The target is the ribonuclease VapC from Roseateles aquatilis, or possibly one domain of it. The site combines its N-terminal segment, a helix with exposed hydrophobic side chains, and neighboring strands and loops.

Target sequence: MDRHRMVVDTSAWIEWLTRSDLGLWIDVILPSPEHCIMPSIVLVELLRWARRELVPNAYERVIAMSEQCHVETLDQELALFTDEVYARHRLPLADSIIYACARRHRVQVLTCDAHFEPLPFVQFQRKIGPRSQTMAREPVGAWSTRRAMRSEAGSSYLA

Starting design, an 81-residue minibinder: MEKELEELKKALDDFMENGNKESLEKLIKALKEIVAKNPKFEDGYEFIENILEFYLEYADDEEEREIIEKLIDLFQEVVKQ

Computed backbone of the complex, before any changes:
Amino acid sequence: MDRHRMVVDTSAWIEWLTRSDLGLWIDVILPSPEHCIMPSIVLVELLRWARRELVPNAYERVIAMSEQCHVETLDQELALFTDEVYARHRLPLADSIIYACARRHRVQVLTCDAHFEPLPFVQFQRKIGPRSQTMAREPVGAWSTRRAMRSEAGSSYLA
Amino acid sequence: MEKELEELKKALDDFMENGNKESLEKLIKALKEIVAKNPKFEDGYEFIENILEFYLEYADDEEEREIIEKLIDLFQEVVKQ
């Protein structure tokens, strides 16, 4: 298992690129570029976003960033695996490609997209407000040993 | 706050590289200091928790599994402080 690598999806990259409040946190947890896996669909989505964005040099920044990452192509093997993910998890097709890529590499997905939140091996990053008001200051001790993630993760490797 | 976030990033990098009790304690301490100043970063505890659960699920053998279980116990104890 490669502890350093993550698949980073479009939503997380956008928060990072725009330096939003969440983007500042993502900058802390984002792996170094050589450990970032970018599914090619994410590159497409980022380039389309950059064309709409009025921020100077957004398009050029996306290209330069992608050149530092591992850009993962959608080859036949990944496409077949994506279909299994799609059928099992009922994700939108782009999200299914992203999740399948992460499962192929046995790494976590870093995302701000709520479609991923219930899935194992996802670092879902949400806006701070509502979560911090109700968050588990009280129940960090209710943590985890009892969550379905551990047992479901053992059965959900799709391999 | 920028300095504290940089220290947290260094502590996280160290933990990801070394994966031991000392690096985890330093990481949790760094996060506690940030959360004390700005509670909006409290989700960072869940981030660390998810890393540990991921490591446990992908542990290669029983020895690694035991090491990770001890890290989880430490996390629970230190966060409670």

At the start, binder helix 1 lies along target W25, V28 and I29, while helix 3 runs from target W25 past Q123 and Q108 to F121. All structures here are computed, and the effect of each swap is inferred from those predictions rather than measured. Swaps always refer to the binder, and each mutant is built on and compared with the working design, the best one so far.

## Mutant 1

E17→D shortens a helix 1 residue that hydrogen-bonds to target H4, and D43→H replaces a helix 3 residue that grazes target R126. Predicted binding is stronger, and this becomes the working design. D17 keeps its hydrogen bond, while H43 bonds to target W25 and rests against W25 and I128. The binder shifts, losing its M16 backbone bond to target H4. The new ring contacts may explain the gain, though neither swap is tested alone.

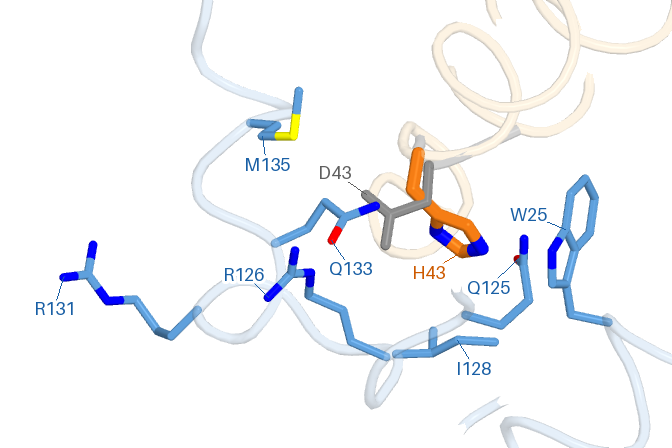
D43→H near target W25, R126 and I128, with the old side chain gray, the new one orange and target residues blue. Dashes in these pictures mark polar contacts in a single prediction; the description keeps to bonds found in a majority of the models.

## Mutant 2

M16→L alters a contact with target R3 and H4, F54→V removes a ring lying against target R106, V107, Q108 and F121, and I72→V trims a helix 4 contact with target W143. Predicted binding weakens, so the swaps are dropped. V72 keeps its partner, but L16 loses target R3, and V54 gives up target R106 and V107 while picking up M1. Valine probably covers this patch less well than phenylalanine.

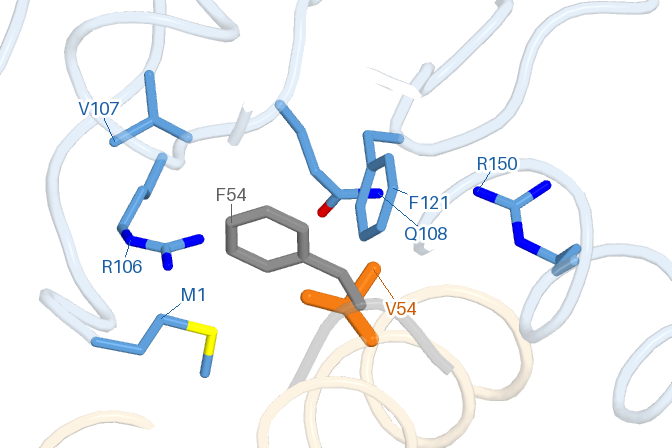
F54→V beside target R106, V107, Q108 and F121.

## Mutant 3

D17→H changes the partner of target H4, F54→M replaces the ring on the target's F121 patch, and L56→I alters a contact with target R147. The result is far weaker predicted binding. In a shifted pose, H17 only brushes target H4, M54 retains just target Q108 and F121, and I56 has no stable partner. Any of these losses could contribute.

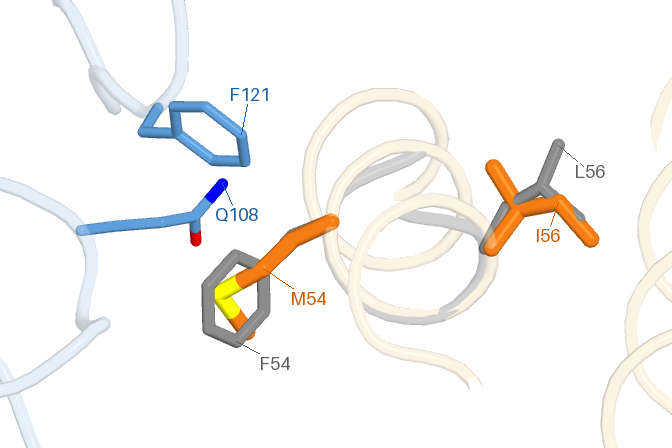
F54→M and L56→I with target Q108 and F121, the old binder overlaid on the new pose.

## Mutant 4

In helix 3, E42→Y changes a residue with no lasting contact, F47→S removes a ring touching target W25, I29 and Q123, and E53→N alters a contact with target W143. Binding is predicted to be weaker. The binder shifts, and S47 hydrogen-bonds to target W25 and Q125 but no longer reaches I29. Neither Y42 nor N53 engages the target. Serine's polar bonds may be a poor exchange for aromatic packing.

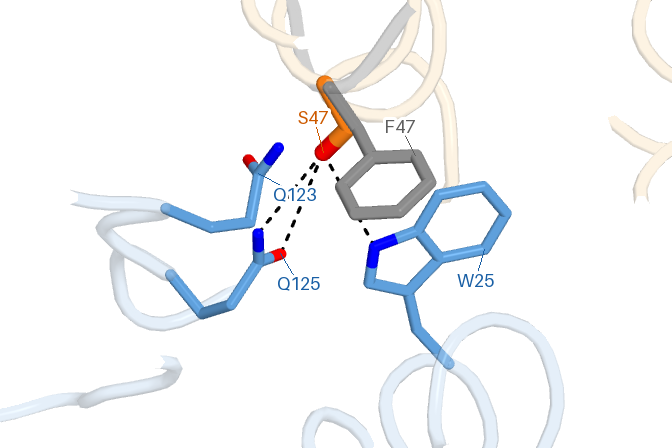
F47→S with target W25, Q123 and Q125, the old binder overlaid on the new pose.

## Mutant 5

F47→S again removes the ring beside target W25, now with L5→V at target V28 and V79→S at target V140. Predicted binding is much weaker. The binder cannot be placed reliably, so its new contacts are unknown. Shrinking these hydrophobic side chains together plausibly removes too much packing.

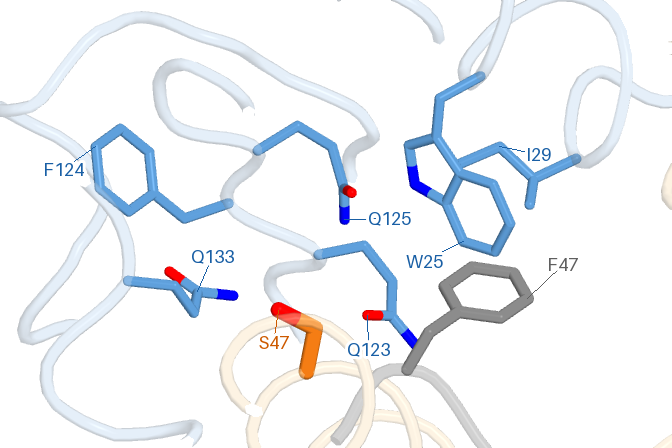
F47→S with target W25, I29 and Q123, the mutant overlaid on the working design's pose.

## Mutant 6

G44→H adds a side chain where glycine skims target W25, while E53→V and L56→A shorten residues touching target W143 and R147, respectively. Predicted binding falls sharply. H44 lies against target W25 and hydrogen-bonds to it, but binder F41 and H43 lose their packing there, and V53 and A56 have no steady partners. The added histidine may displace its neighbors.

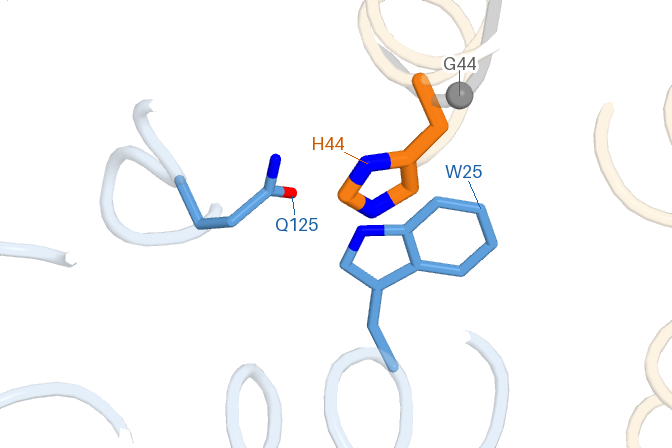
G44→H beside target W25 and Q125.

## Mutant 7

L12→W enlarges the residue on target I29, alongside E53→Q at target W143 and E57→L at target F121. This mutant is predicted to bind far more weakly. W12 reaches both target V28 and I29, L57 keeps its partner, and Q53 disengages. As the pose moves, binder L5 leaves target V28 and binder F47 loses its backbone bond to target Q123. Tryptophan's bulk may push the helices out of place.

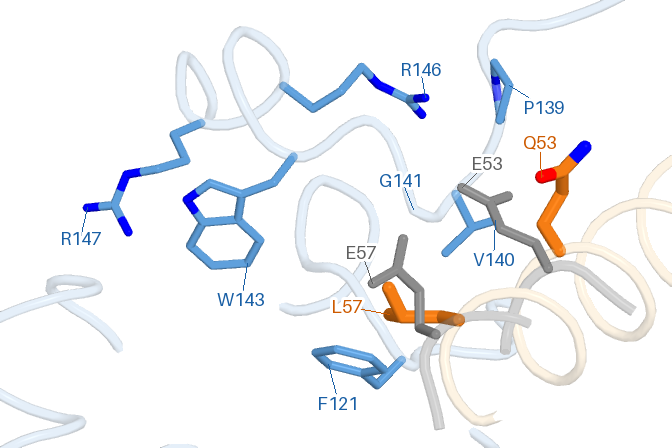
E57→L and E53→Q with target F121, W143 and R147.

## Mutant 8

L8→V shortens a helix 1 residue touching target W25 and V28, and E46→D shortens a helix 3 residue with no stable contact. Predicted binding is weaker. V8 keeps both partners and D46 still has none, so the contacts do not explain the loss.

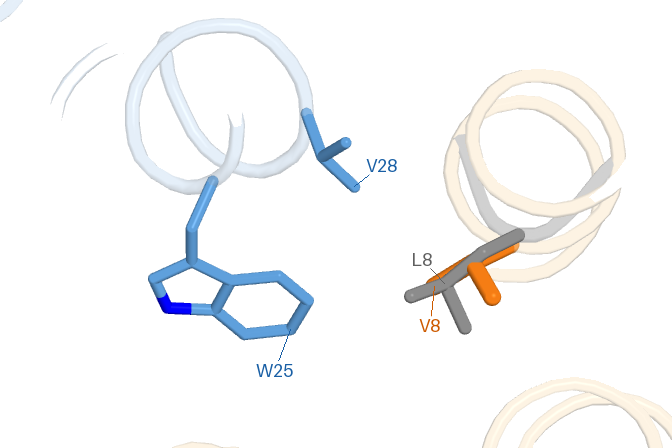
L8→V with target W25 and V28, the old binder overlaid on the new pose.

## Mutant 9

F47→Q puts an amide in place of the ring on target W25, I29 and Q123, and E49→K reverses a charge beside target W143. Much weaker predicted binding follows. In a shifted pose, Q47 still touches target W25 and bonds to Q125 and the F124 backbone, but loses I29 and Q123. K49 makes no lasting contact. Again, polar bonds seem unable to replace the ring.

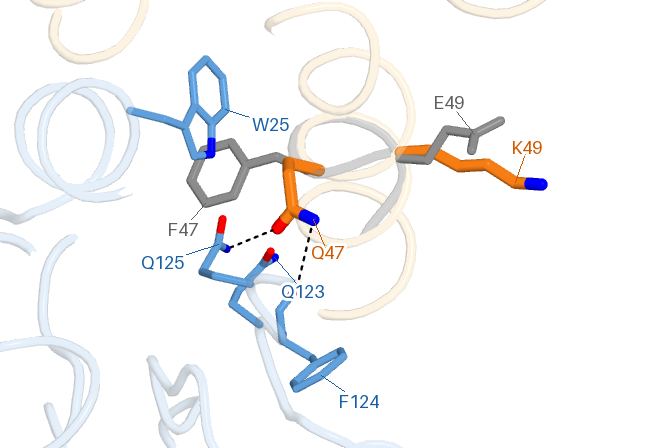
F47→Q and E49→K with target W25, F124 and Q125, the old binder overlaid on the new pose.

## Mutant 10

H43→D removes the histidine on target W25 and I128, F47→Y adds a hydroxyl to the ring on target W25, I29 and Q123, and I51→R lengthens a residue just grazing target Q108 and Q123. Predicted binding is about unchanged, so mutant 1 remains the working design. The pose shifts, D43 loses contact, and Y47 preserves the ring's interactions. R51 hydrogen-bonds to target Q108 and the R3 backbone while lying against M6 and Q123. A gain at position 51 may offset a loss at 43.

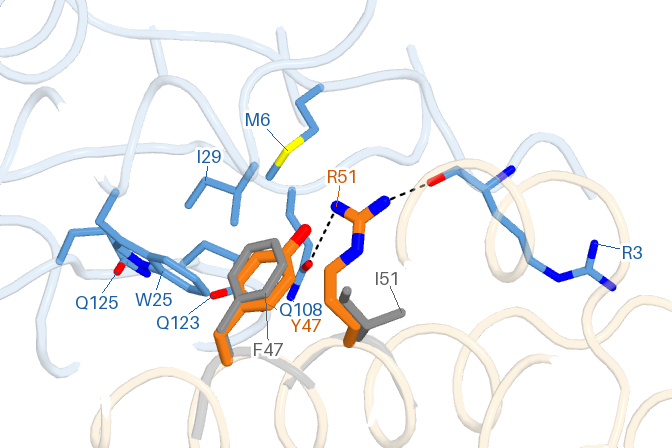
F47→Y and I51→R with target R3, W25, Q108 and Q123, the old binder overlaid on the new pose.

## Mutant 11

I51→R again replaces the marginal contact with target Q108 and Q123, this time with Y58→Q, where tyrosine rests on target R106 and F121. Predicted binding strengthens, and both swaps enter the working design. R51 bonds to target Q108 and the R3 backbone, and Q58 to target R106. The shifted pose also lets binder N50 bond to target Q108 and the V122 backbone, and the binder's M16 backbone to target R3. Long hydrogen-bonding side chains probably suit this polar stretch, though the credit cannot be divided.

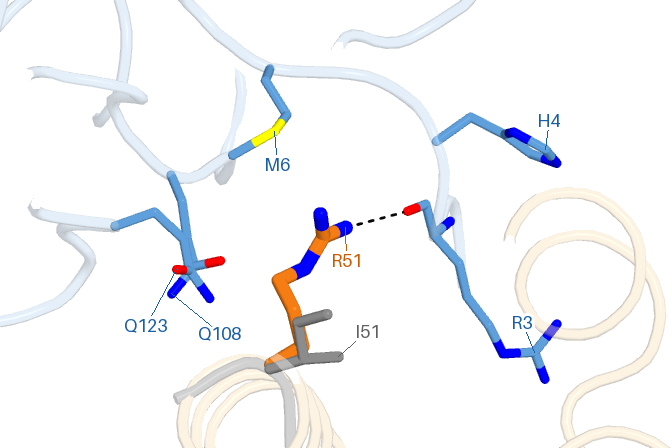
I51→R among target R3, M6, Q108 and Q123.

## Mutant 12

H43→Q changes a hydrogen-bond partner of target W25, and F47→Y modifies the ring on target W25, I29 and Q123. Predicted binding holds level, and neither swap is kept. Despite a shift in pose, Y47 reproduces the phenylalanine's contacts. Q43 stays against target W25 but bonds to the R126 backbone instead, apparently an even trade.

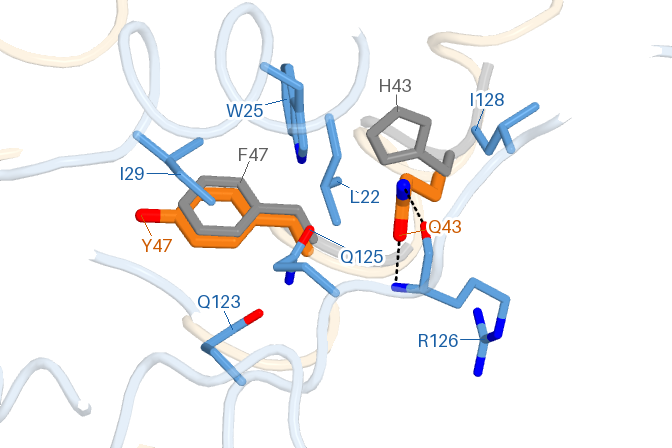
F47→Y and H43→Q with target W25, I29, Q123 and R126.

## Mutant 13

In helix 1, L12→H changes the residue on target I29, D13→K one that brushes target H4, and M16→L one that lies against target R3 and H4. Binding is predicted to be stronger, and all three are carried forward. H12 keeps target I29 and adds a hydrogen bond to the V28 backbone, while K13 merely skims target S32. The L16 backbone now bonds to target H4 as well as R3. With the shift in pose, binder K40 meets target I128 and binder R51 meets target M6. Together, the swaps may seat helix 1 more snugly.

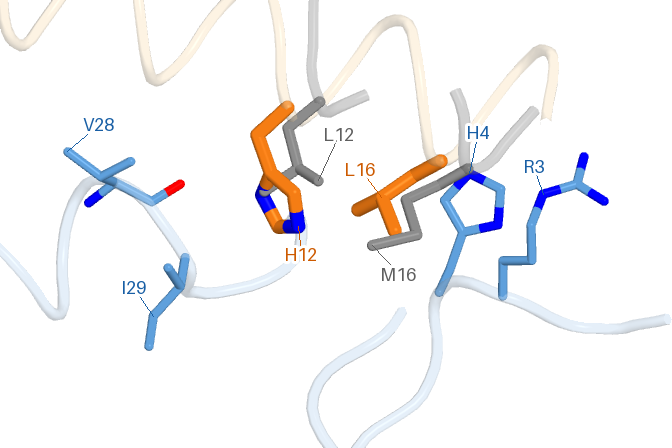
M16→L and L12→H with target R3, H4, V28 and I29.

## Mutant 14

L8→V trims a contact with target V28, F47→Y alters the ring on target W25, I29 and Q123, and E49→K changes a residue that now has no stable partner. There is little change in predicted binding, and the working design stays. Each position's contacts are as before, which suggests that this background tolerates the swaps because the packing survives.

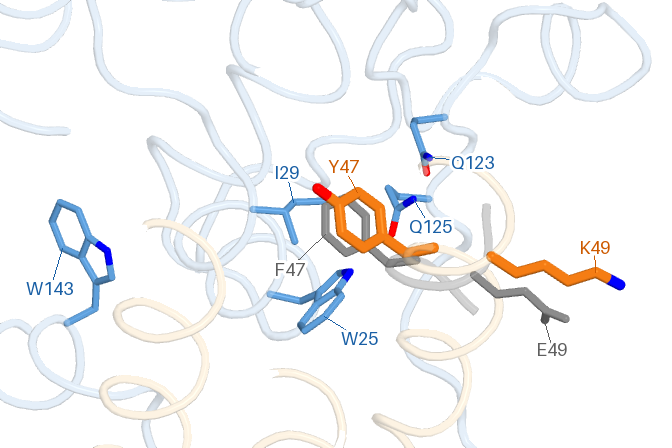
F47→Y and E49→K with target W25, I29, Q123 and W143.

## Mutant 15

L8→V, at target V28, comes with K40→L, which removes a loop salt bridge to target D21, and F54→T, which removes the ring on target V107, Q108 and F121. Predicted binding is far weaker. V8 keeps its contact, and L40 touches target D21 without pairing with its charge. T54 bonds to target Q108 but loses V107, and backbone bonds from binder L16 to target H4 and binder D17 to target R3 disappear. The missing ring and salt bridge are both plausible causes.

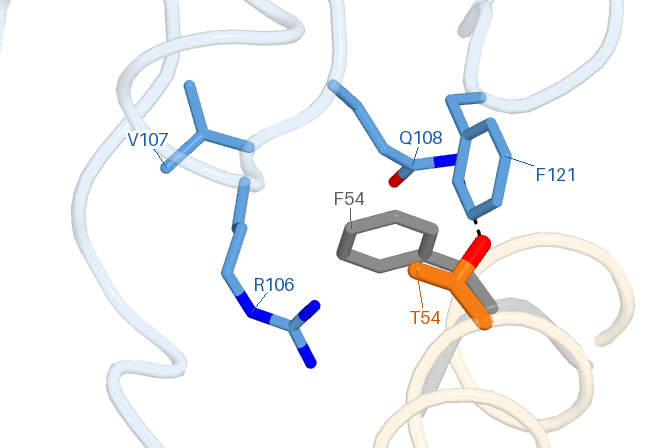
F54→T beside target R106, V107, Q108 and F121.

## Mutant 16

L8→M changes a residue on target V28, and E42→D one with no lasting contact. Predicted binding is much the same, so neither is adopted. M8 also reaches target W25, as does binder L31, but extra packing on this already covered tryptophan seems to add little.

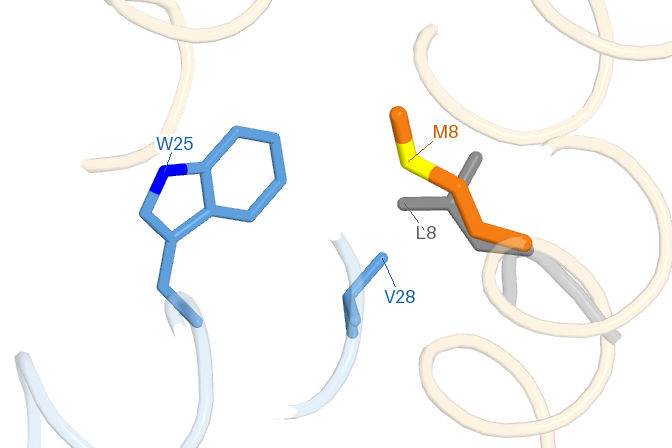
L8→M beside target W25 and V28.

## Mutant 17

N18→F and A59→Q change residues that lightly touch target R3 and M1, respectively, while F54→K replaces the ring on target V107, Q108 and F121. Predicted binding drops steeply. The binder takes a different pose, in which K54 only grazes target Q108 and neither F18 nor Q59 holds a contact. Lysine probably suits this partly hydrophobic patch poorly, especially near the positive charge of target R106.

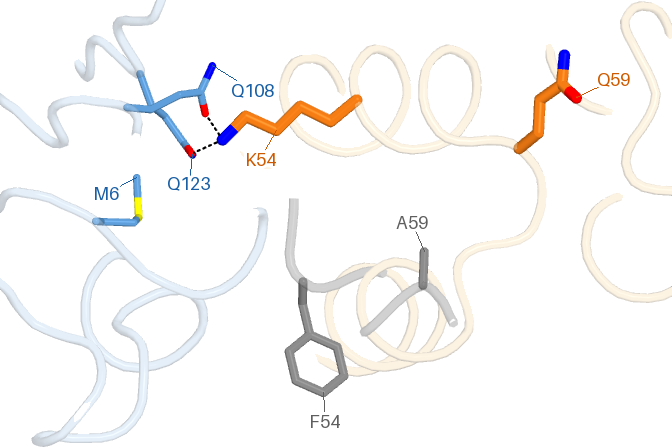
F54→K and A59→Q with target M6, Q108 and Q123, the old binder overlaid on the new pose.

## Mutant 18

E49→L changes a residue without a steady partner, and Y55→V replaces a tyrosine that lies on target M1 and R3 and hydrogen-bonds to the R3 backbone. Predicted binding is weaker. L49 remains unengaged, while V55 keeps both neighbors but has no hydroxyl to form the bond, a likely source of the loss.

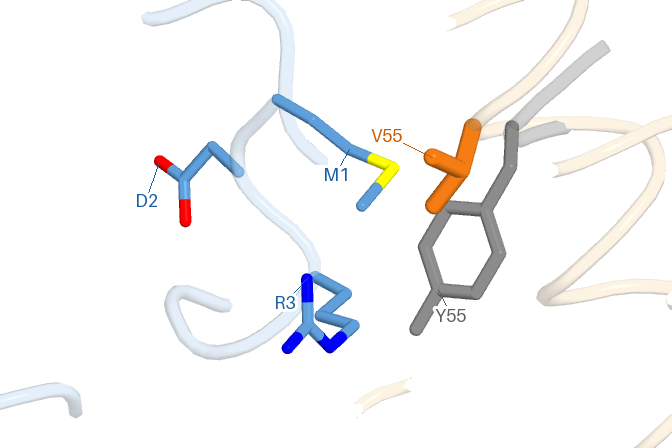
Y55→V beside target M1, D2 and R3.

## Mutant 19

H43→G removes the side chain on target W25 and I128. N50→R changes a hydrogen-bond partner of target Q108 and Q123, and R51→K the residue linking target Q108 to the R3 backbone. Predicted binding is roughly unchanged, and the swaps are not kept. G43 loses contact, R50 bonds to target Q108 through its own backbone, and K51 only brushes the arginine's former partners. The contacts do not explain why these losses cost so little.

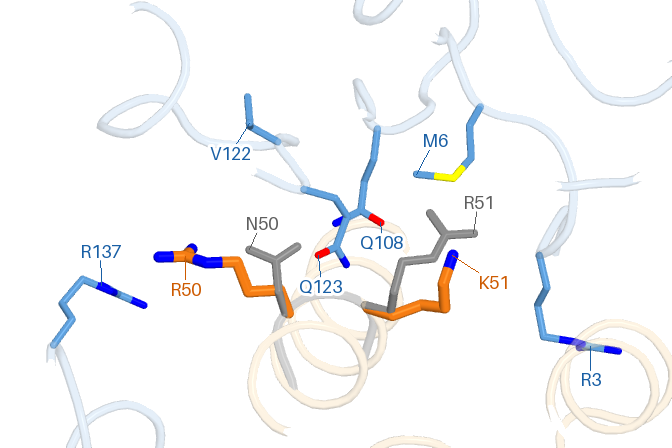
N50→R and R51→K with target R3, M6, Q108 and Q123, the old binder overlaid on the new pose.

## The final design

The best design is mutant 13, with far stronger predicted binding than the start. It carries L12→H, D13→K, M16→L, E17→D, D43→H, I51→R and Y58→Q.

Final sequence: MEKELEELKKAHKDFLDNGNKESLEKLIKALKEIVAKNPKFEHGYEFIENRLEFYLEQADDEEEREIIEKLIDLFQEVVKQ

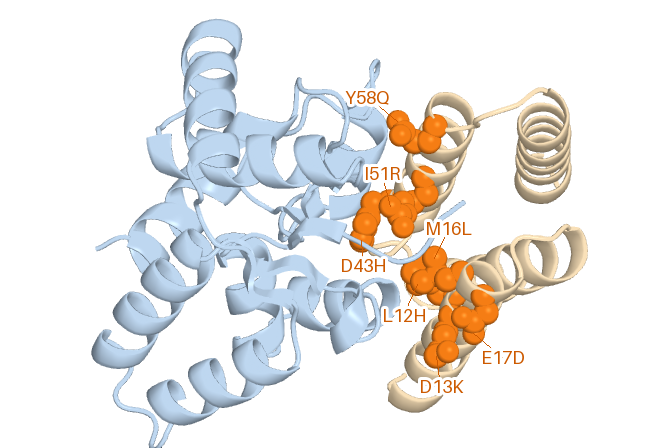
The final complex, with the target pale blue, the binder pale orange and side chains that differ from the start as orange spheres.

## What the predictions favor

Because swaps always come in groups, preferences at single positions are inferences. The clearest is for aromatic rings at binder positions 47 and 54. Position 47 accepts phenylalanine or tyrosine against target W25, I29 and Q123, and position 54 favors phenylalanine against target V107, Q108 and F121.

Around these rings, the predictions favor side chains that both pack and hydrogen-bond: binder H12 at target V28 and I29, H43 at target W25, N50 and R51 at target Q108 and Q123, Y55 at target R3, and Q58 at target R106. Positions 43, 50 and 51 allow some latitude, since they can change together at little predicted cost. Binder L16 and D17 hold target R3 and H4, the binder's hydrophobic L5 and L8 cover target V28, and binder K9 and K40 pair with target D27 and D21.

The predictions argue against serine or glutamine at 47 and against valine, methionine, threonine or lysine at 54. Tryptophan at 12, leucine at 40, valine at 55 and replacements of binder E53 or L56 also appear only in mutants with weaker predicted binding. Above all, they favor adding hydrogen bonds around the aromatic contacts while leaving the rings in place.